Student: Which surface does the binder cover on this target, a BON domain-containing protein from a Planctomycetales bacterium?

Target sequence: MTTHTDDAQSANLVRQTIDGSQLQAWSRAIDVKCEQGTATLRGTLPSYYYKQLLQTLIRDLPGIKRVDNFVEVRTK

Starting minibinder: SEFLRRVMEDNLEIVLEAVEKGNLKEIFVASIRFLKYLYKKDPKLADKMAKKKDKFKEKIFKLEKKGKLTEEKVKKLHEKLFKEFEKLV

In silico complex, binder last:
Amino acid sequence: MTTHTDDAQSANLVRQTIDGSQLQAWSRAIDVKCEQGTATLRGTLPSYYYKQLLQTLIRDLPGIKRVDNFVEVRTK
Amino acid sequence: SEFLRRVMEDNLEIVLEAVEKGNLKEIFVASIRFLKYLYKKDPKLADKMAKKKDKFKEKIFKLEKKGKLTEEKVKKLHEKLFKEFEKLV
Repeated sequence: MTTHTDDAQSANLVRQTIDGSQLQAWSRAIDVKCEQGTATLRGTLPSYYYKQLLQTLIRDLPGIKRVDNFVEVRTK
Repeated sequence: SEFLRRVMEDNLEIVLEAVEKGNLKEIFVASIRFLKYLYKKDPKLADKMAKKKDKFKEKIFKLEKKGKLTEEKVKKLHEKLFKEFEKLV
């Protein structure tokens, strides 16, 4: 079973996608974990709009079946 | 507004089809295009709408966890979300 290797590849792709996007400035505030096609997102973002953008950027990536977005919004 | 109504009607069709096929990944696709458009014109309004959408997703997620997610409940929650958006515009 190669699921763990696929998870690492998915996590890397998610990270690269964030770094190449409008969210680049907050990349270090976002924690990404990928397990069996589920991307779990934690951390903080400055707006709900960015939280929605993050989920949309990731949901169509190869190997991603589900996104569990637990990122908190802090508007300071 | 008529533009918002059409966007929400198209979004509802996509959401219902996704629930029918069991593909929750697709439930939230259609409204991001609307939010991106709105963000260019009024970022504060776009964020208020994004917050309402986030709460809608939380309700869907809770129902799924309990094994209670149905097309009827999704339709009702989506109609409630649409009315929340109408109040904002």

Tutor: Its second and third helices cover the target helix running from Tyr48 to Asp60 and reach a neighbouring strand at Arg66. All structures and outcomes here are model predictions, untested by experiment. Each step alters the parent sequence, the best binder so far.

Student: What does p.Phe3Lys/p.Ile32Met do?

Tutor: Predicted binding is improved, and both replacements enter the parent sequence. In helix 2, Ile32 rests against target Gln52 and Thr56, while the longer, flexible methionine also reaches Tyr49 and Leu53. That probably explains the gain, though it is not isolated from the change at position 3, which makes no lasting target contact.

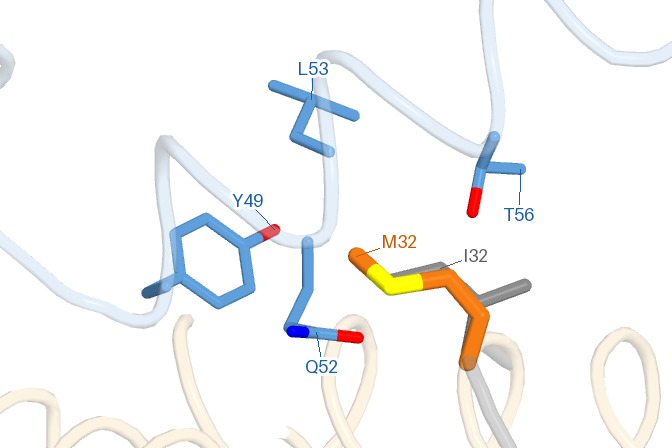
Position 32 (p.Ile32Met) beside target Tyr49, Gln52, Leu53 and Thr56, with the old side chain gray, the new orange and target residues blue. Throughout, dashed lines are the polar contacts of just the one model drawn; the description keeps to bonds found in a majority of the models.

Student: And p.Ala50Val?

Tutor: Computed binding goes down sharply, with no reliable placement of the binder. Ala50, in helix 3, sits against target Tyr48 and Tyr49, where valine's branching near the backbone may fit poorly.

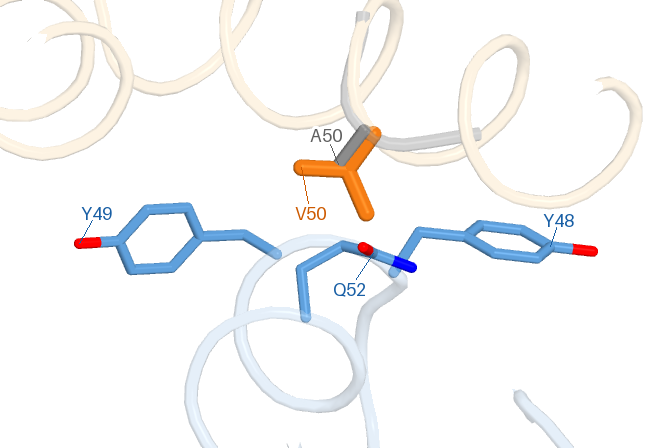
p.Ala50Val overlaid on the parent's pose, with target Tyr48, Tyr49 and Gln52.

Student: What about p.Lys36Arg/p.Lys51Ile?

Tutor: The predicted effect is strongly negative, and the binding mode becomes uncertain. The binder's Lys36 only grazes target Tyr49 and Leu53, while its Lys51 lies against Tyr48. Either a bulkier charged tip at 36 or a shorter, branched chain at 51 could be responsible.

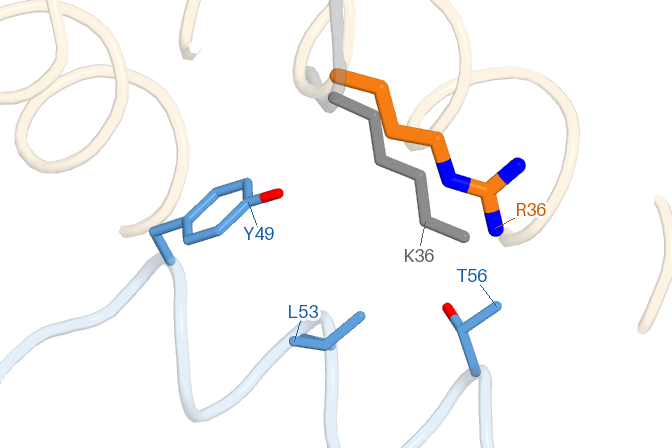
p.Lys36Arg overlaid on the parent's pose, with target Tyr49, Leu53 and Thr56.

Student: How does p.Asp47Leu fare?

Tutor: It underperforms badly in silico, yielding no trustworthy complex. Asp47, in helix 3, touches target Ser47 and hydrogen-bonds to the backbone of Tyr48 and Tyr49. It appears to cap the start of the target helix, which leucine's hydrocarbon side chain cannot do.

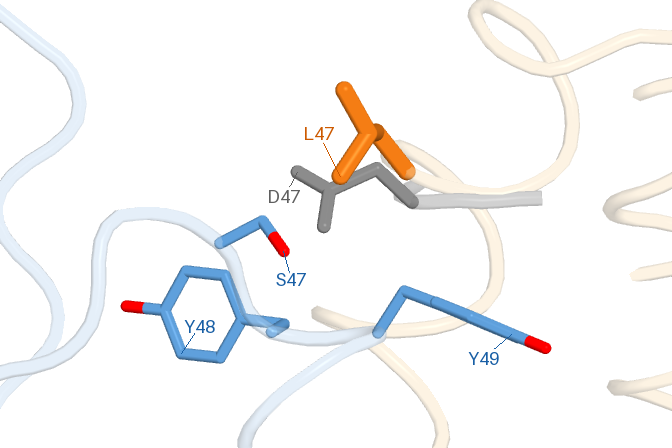
p.Asp47Leu overlaid on the parent's pose, with target Ser47, Tyr48 and Tyr49.

Student: And p.Lys25Trp/p.Tyr39Ile?

Tutor: Predicted binding is greatly reduced, with no dependable pose. In the parent's helix 2, Lys25 leans on target Arg59 and Tyr39 on target Tyr49. Losing the charge or the ring might matter, but their effects cannot be separated.

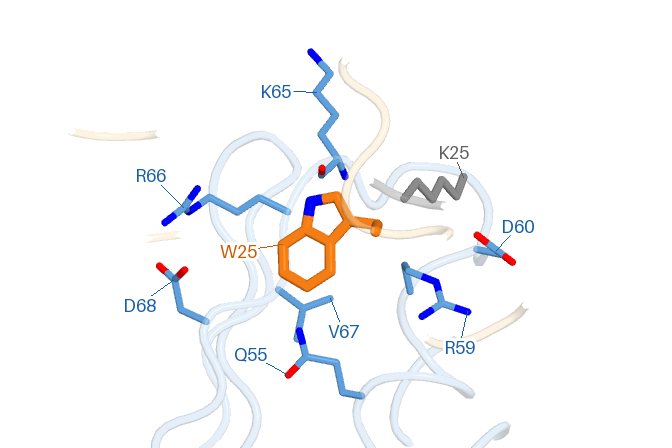
p.Lys25Trp overlaid on the parent's pose, with target Gln55, Arg59, Asp60 and Lys65 through Asp68.

Student: What happens with p.Met32Ala?

Tutor: Computed binding drops steeply, and the model cannot settle on a complex. Alanine is presumably too short to fill the space that methionine occupies among target Tyr49, Gln52, Leu53 and Thr56.

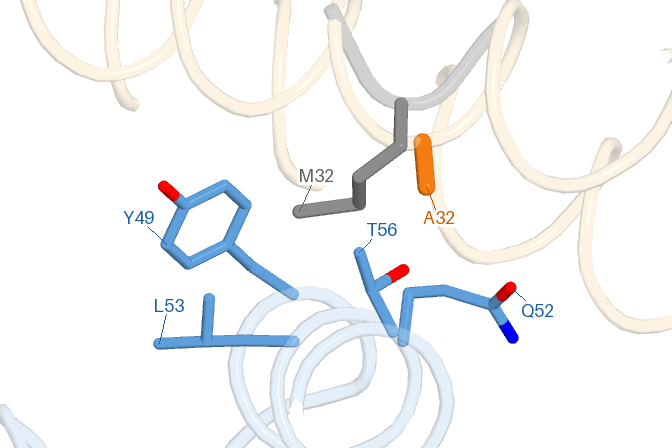
p.Met32Ala overlaid on the parent's pose, with target Tyr49, Gln52, Leu53 and Thr56.

Student: And p.Leu35Val/p.Phe61Tyr?

Tutor: The pair underperforms in silico. In helix 3, position 61 trades packing against target Phe70 for a hydrogen bond to the Val67 backbone. Valine at 35 still meets target Tyr49, but the binder's Ala50 no longer does. The new bond may not repay the lost packing.

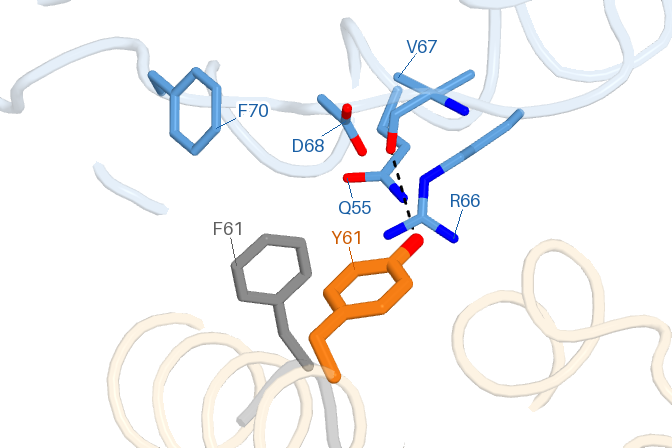
p.Phe61Tyr with target Gln55, Arg66, Val67, Asp68 and Phe70.

Student: What does p.Lys36Trp do?

Tutor: Its predicted effect is heavily negative, leaving the binder without a clear placement. Lysine only brushes target Tyr49 and Leu53, so lost contact explains little. A large, rigid ring may crowd this edge.

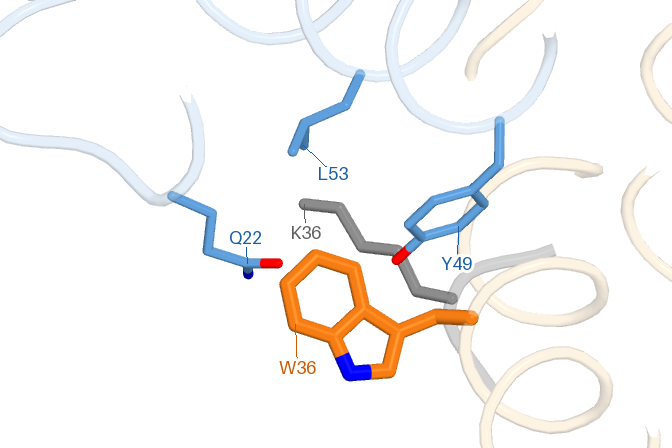
p.Lys36Trp overlaid on the parent's pose, with target Gln22, Tyr49 and Leu53.

Student: How about p.Lys57Asn?

Tutor: Computed binding goes up, and Asn57 joins the parent sequence. In helix 3, lysine scarcely reaches target Gln55, whereas asparagine hydrogen-bonds to target Gln52, suggesting that an amide suits this spot. The binder's Phe28 gains contact with target Arg59 and its Phe61 with Gln55, while its Glu64 switches salt-bridge partner from Arg66 to Arg59.

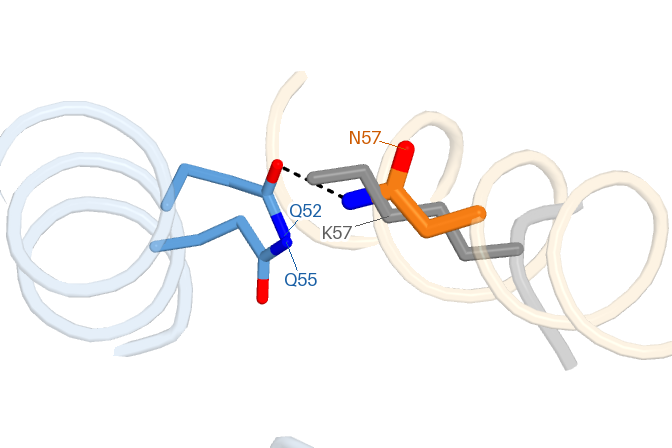
p.Lys57Asn with target Gln52 and Gln55.

Student: And p.Ala50Phe/p.Phe61Glu?

Tutor: Predicted binding is reduced. Phe50 keeps alanine's contacts and adds target Gln52, while Glu61 replaces ring packing with a hydrogen bond to target Gln55 and a salt bridge to Arg59. However, the binder's Met32 loses target Tyr49, Leu53 and Thr56, which may outweigh those gains. Since a ring fits at 50, size alone seems not to explain the valine result.

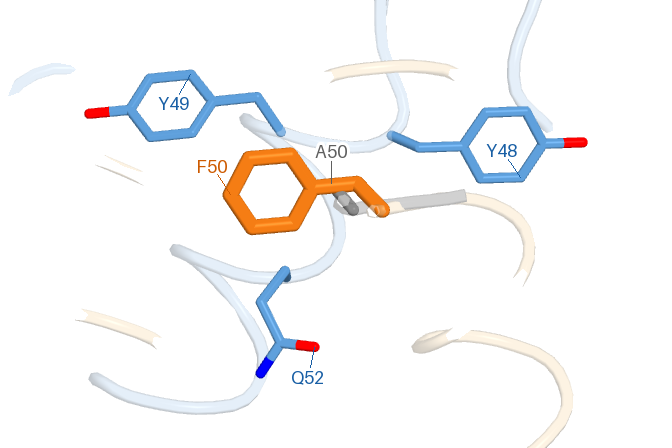
p.Ala50Phe with target Tyr48, Tyr49 and Gln52.

Student: What follows from p.Leu63Glu/p.Glu64Ala?

Tutor: Computed binding goes down. Position 63 stays clear of the target, while Ala64 gives up the salt bridge to target Arg59. The binder's Lys25 and Glu26 form new polar links there, but its Phe28, Leu35 and Phe61 lose packing, perhaps because Glu64 helps seat the helices.

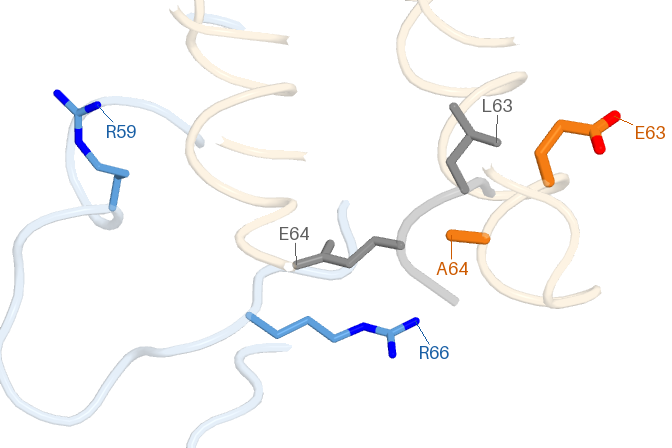
p.Leu63Glu/p.Glu64Ala with target Arg59 and Arg66.

Student: And p.Lys25Glu/p.Asp47Thr?

Tutor: This underperforms severely in silico, with no credible pose. Threonine probably cannot reproduce aspartate's bonds to the backbone of target Tyr48 and Tyr49, echoing the leucine result. Glu25 could also contribute, by placing an acid where lysine skirts target Asp60.

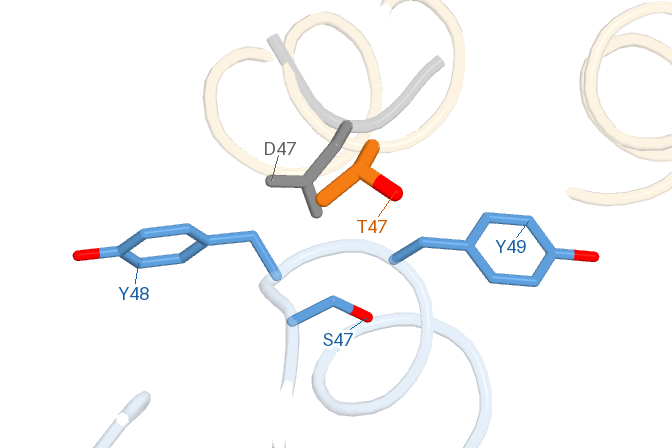
p.Asp47Thr overlaid on the parent's pose, with target Ser47, Tyr48 and Tyr49.

Student: What about p.Lys53Asp?

Tutor: Predicted binding is essentially unchanged, so the parent sequence stays. This helix 3 position swaps packing against target Gln52 for a hydrogen bond to it. A positive charge seems unnecessary beside that neutral partner.

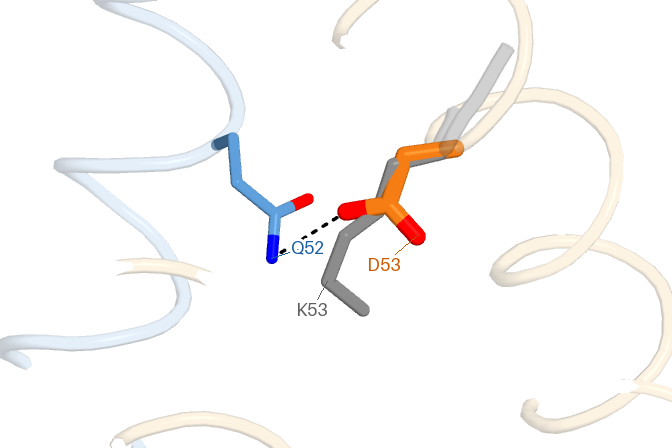
p.Lys53Asp with target Gln52.

Student: And p.Lys36Ala/p.Asn57Gln?

Tutor: The predicted effect is about neutral, and neither replacement is kept. Glutamine preserves the amide's hydrogen bond to target Gln52. Alanine, like lysine, only skims target Tyr49, suggesting that position 36 needs no long side chain.

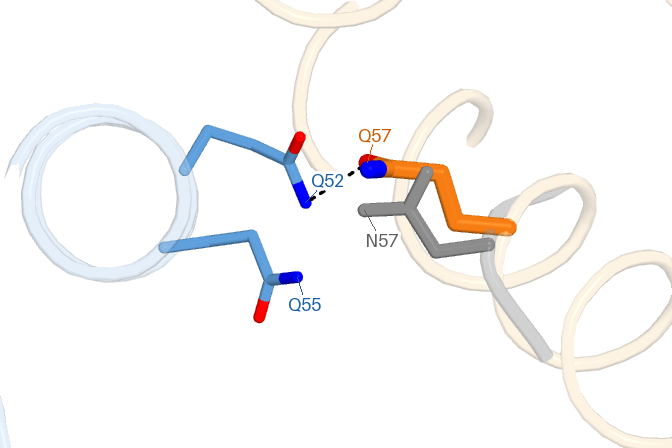
p.Asn57Gln with target Gln52 and Gln55.

Student: How does p.Tyr39His/p.Lys53Tyr fare?

Tutor: It outperforms the parent sequence by a wide margin in silico, and both replacements carry forward. His39 keeps a ring against target Tyr49 but drops the hydrogen bond to Tyr50. Tyr53 takes over lysine's packing against target Gln52. The binder's Asn57 now also touches target Gln55, and its Phe61 moves from there to Arg66 and Val67. Better seating of helix 3 is plausible, but neither replacement can be credited alone.

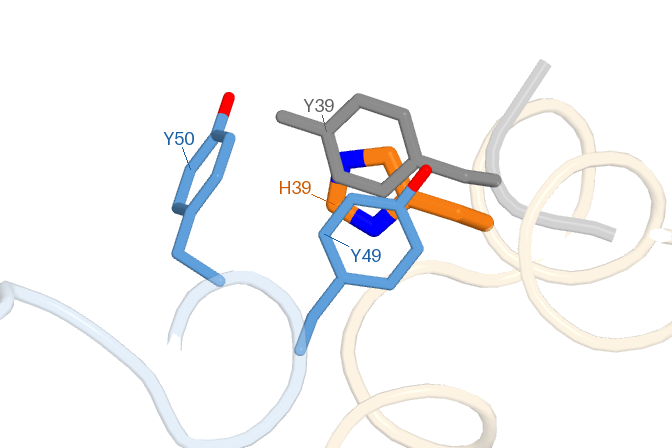
p.Tyr39His with target Tyr49 and Tyr50.

Student: And p.Lys36Met/p.Lys65Glu?

Tutor: Predicted binding is reduced. Met36 rests on target Tyr49, as lysine does in this parent, and Glu65 turns a faint contact with target Arg66 into a salt bridge. Yet the binder's Tyr53, Asn57 and Phe61 lose their packing against Gln52, Gln55 and Val67, respectively, which may cost more than the bridge provides.

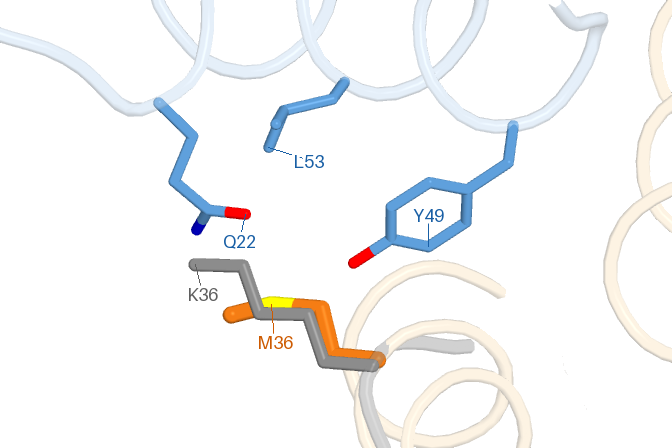
p.Lys36Met with target Gln22, Tyr49 and Leu53.

Student: Which design is best overall, and what does this target want?

Tutor: The best carries p.Phe3Lys/p.Ile32Met/p.Tyr39His/p.Lys53Tyr/p.Lys57Asn. Its interface is confidently modelled, and its predicted binding is greatly improved over the start.

Final sequence: SEKLRRVMEDNLEIVLEAVEKGNLKEIFVASMRFLKYLHKKDPKLADKMAKKYDKFNEKIFKLEKKGKLTEEKVKKLHEKLFKEFEKLV

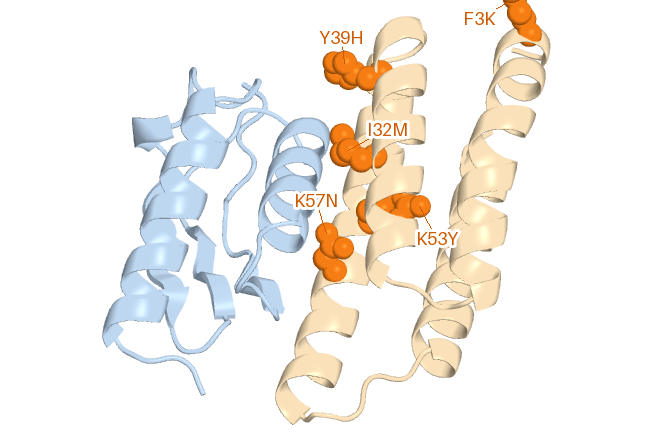
The whole final complex, with the target pale blue, the binder pale orange and side chains differing from the start as orange spheres.

Tutor: At the start of the target helix, the predictions favor binder Asp47 bonding to the backbone, Ala50 and Lys51 against target Tyr48, and Asp54 pairing with target Lys51. Around target Tyr49, they favor a long, flexible hydrophobic residue at 32, supported by Leu35 and a ring at 39. Beside target Gln52, they favor an amide at 57 and Tyr53, the latter seen only with His39. Farther along, the preferred design sets Phe61 on the target strand, Phe28 and Glu64 at target Arg59, and Lys25 at target Asp60.

The predictions argue against replacing Asp47, shrinking Met32, or placing valine at 50 or tryptophan at 36. They also disfavor new salt bridges or hydrogen bonds that come at the expense of existing packing.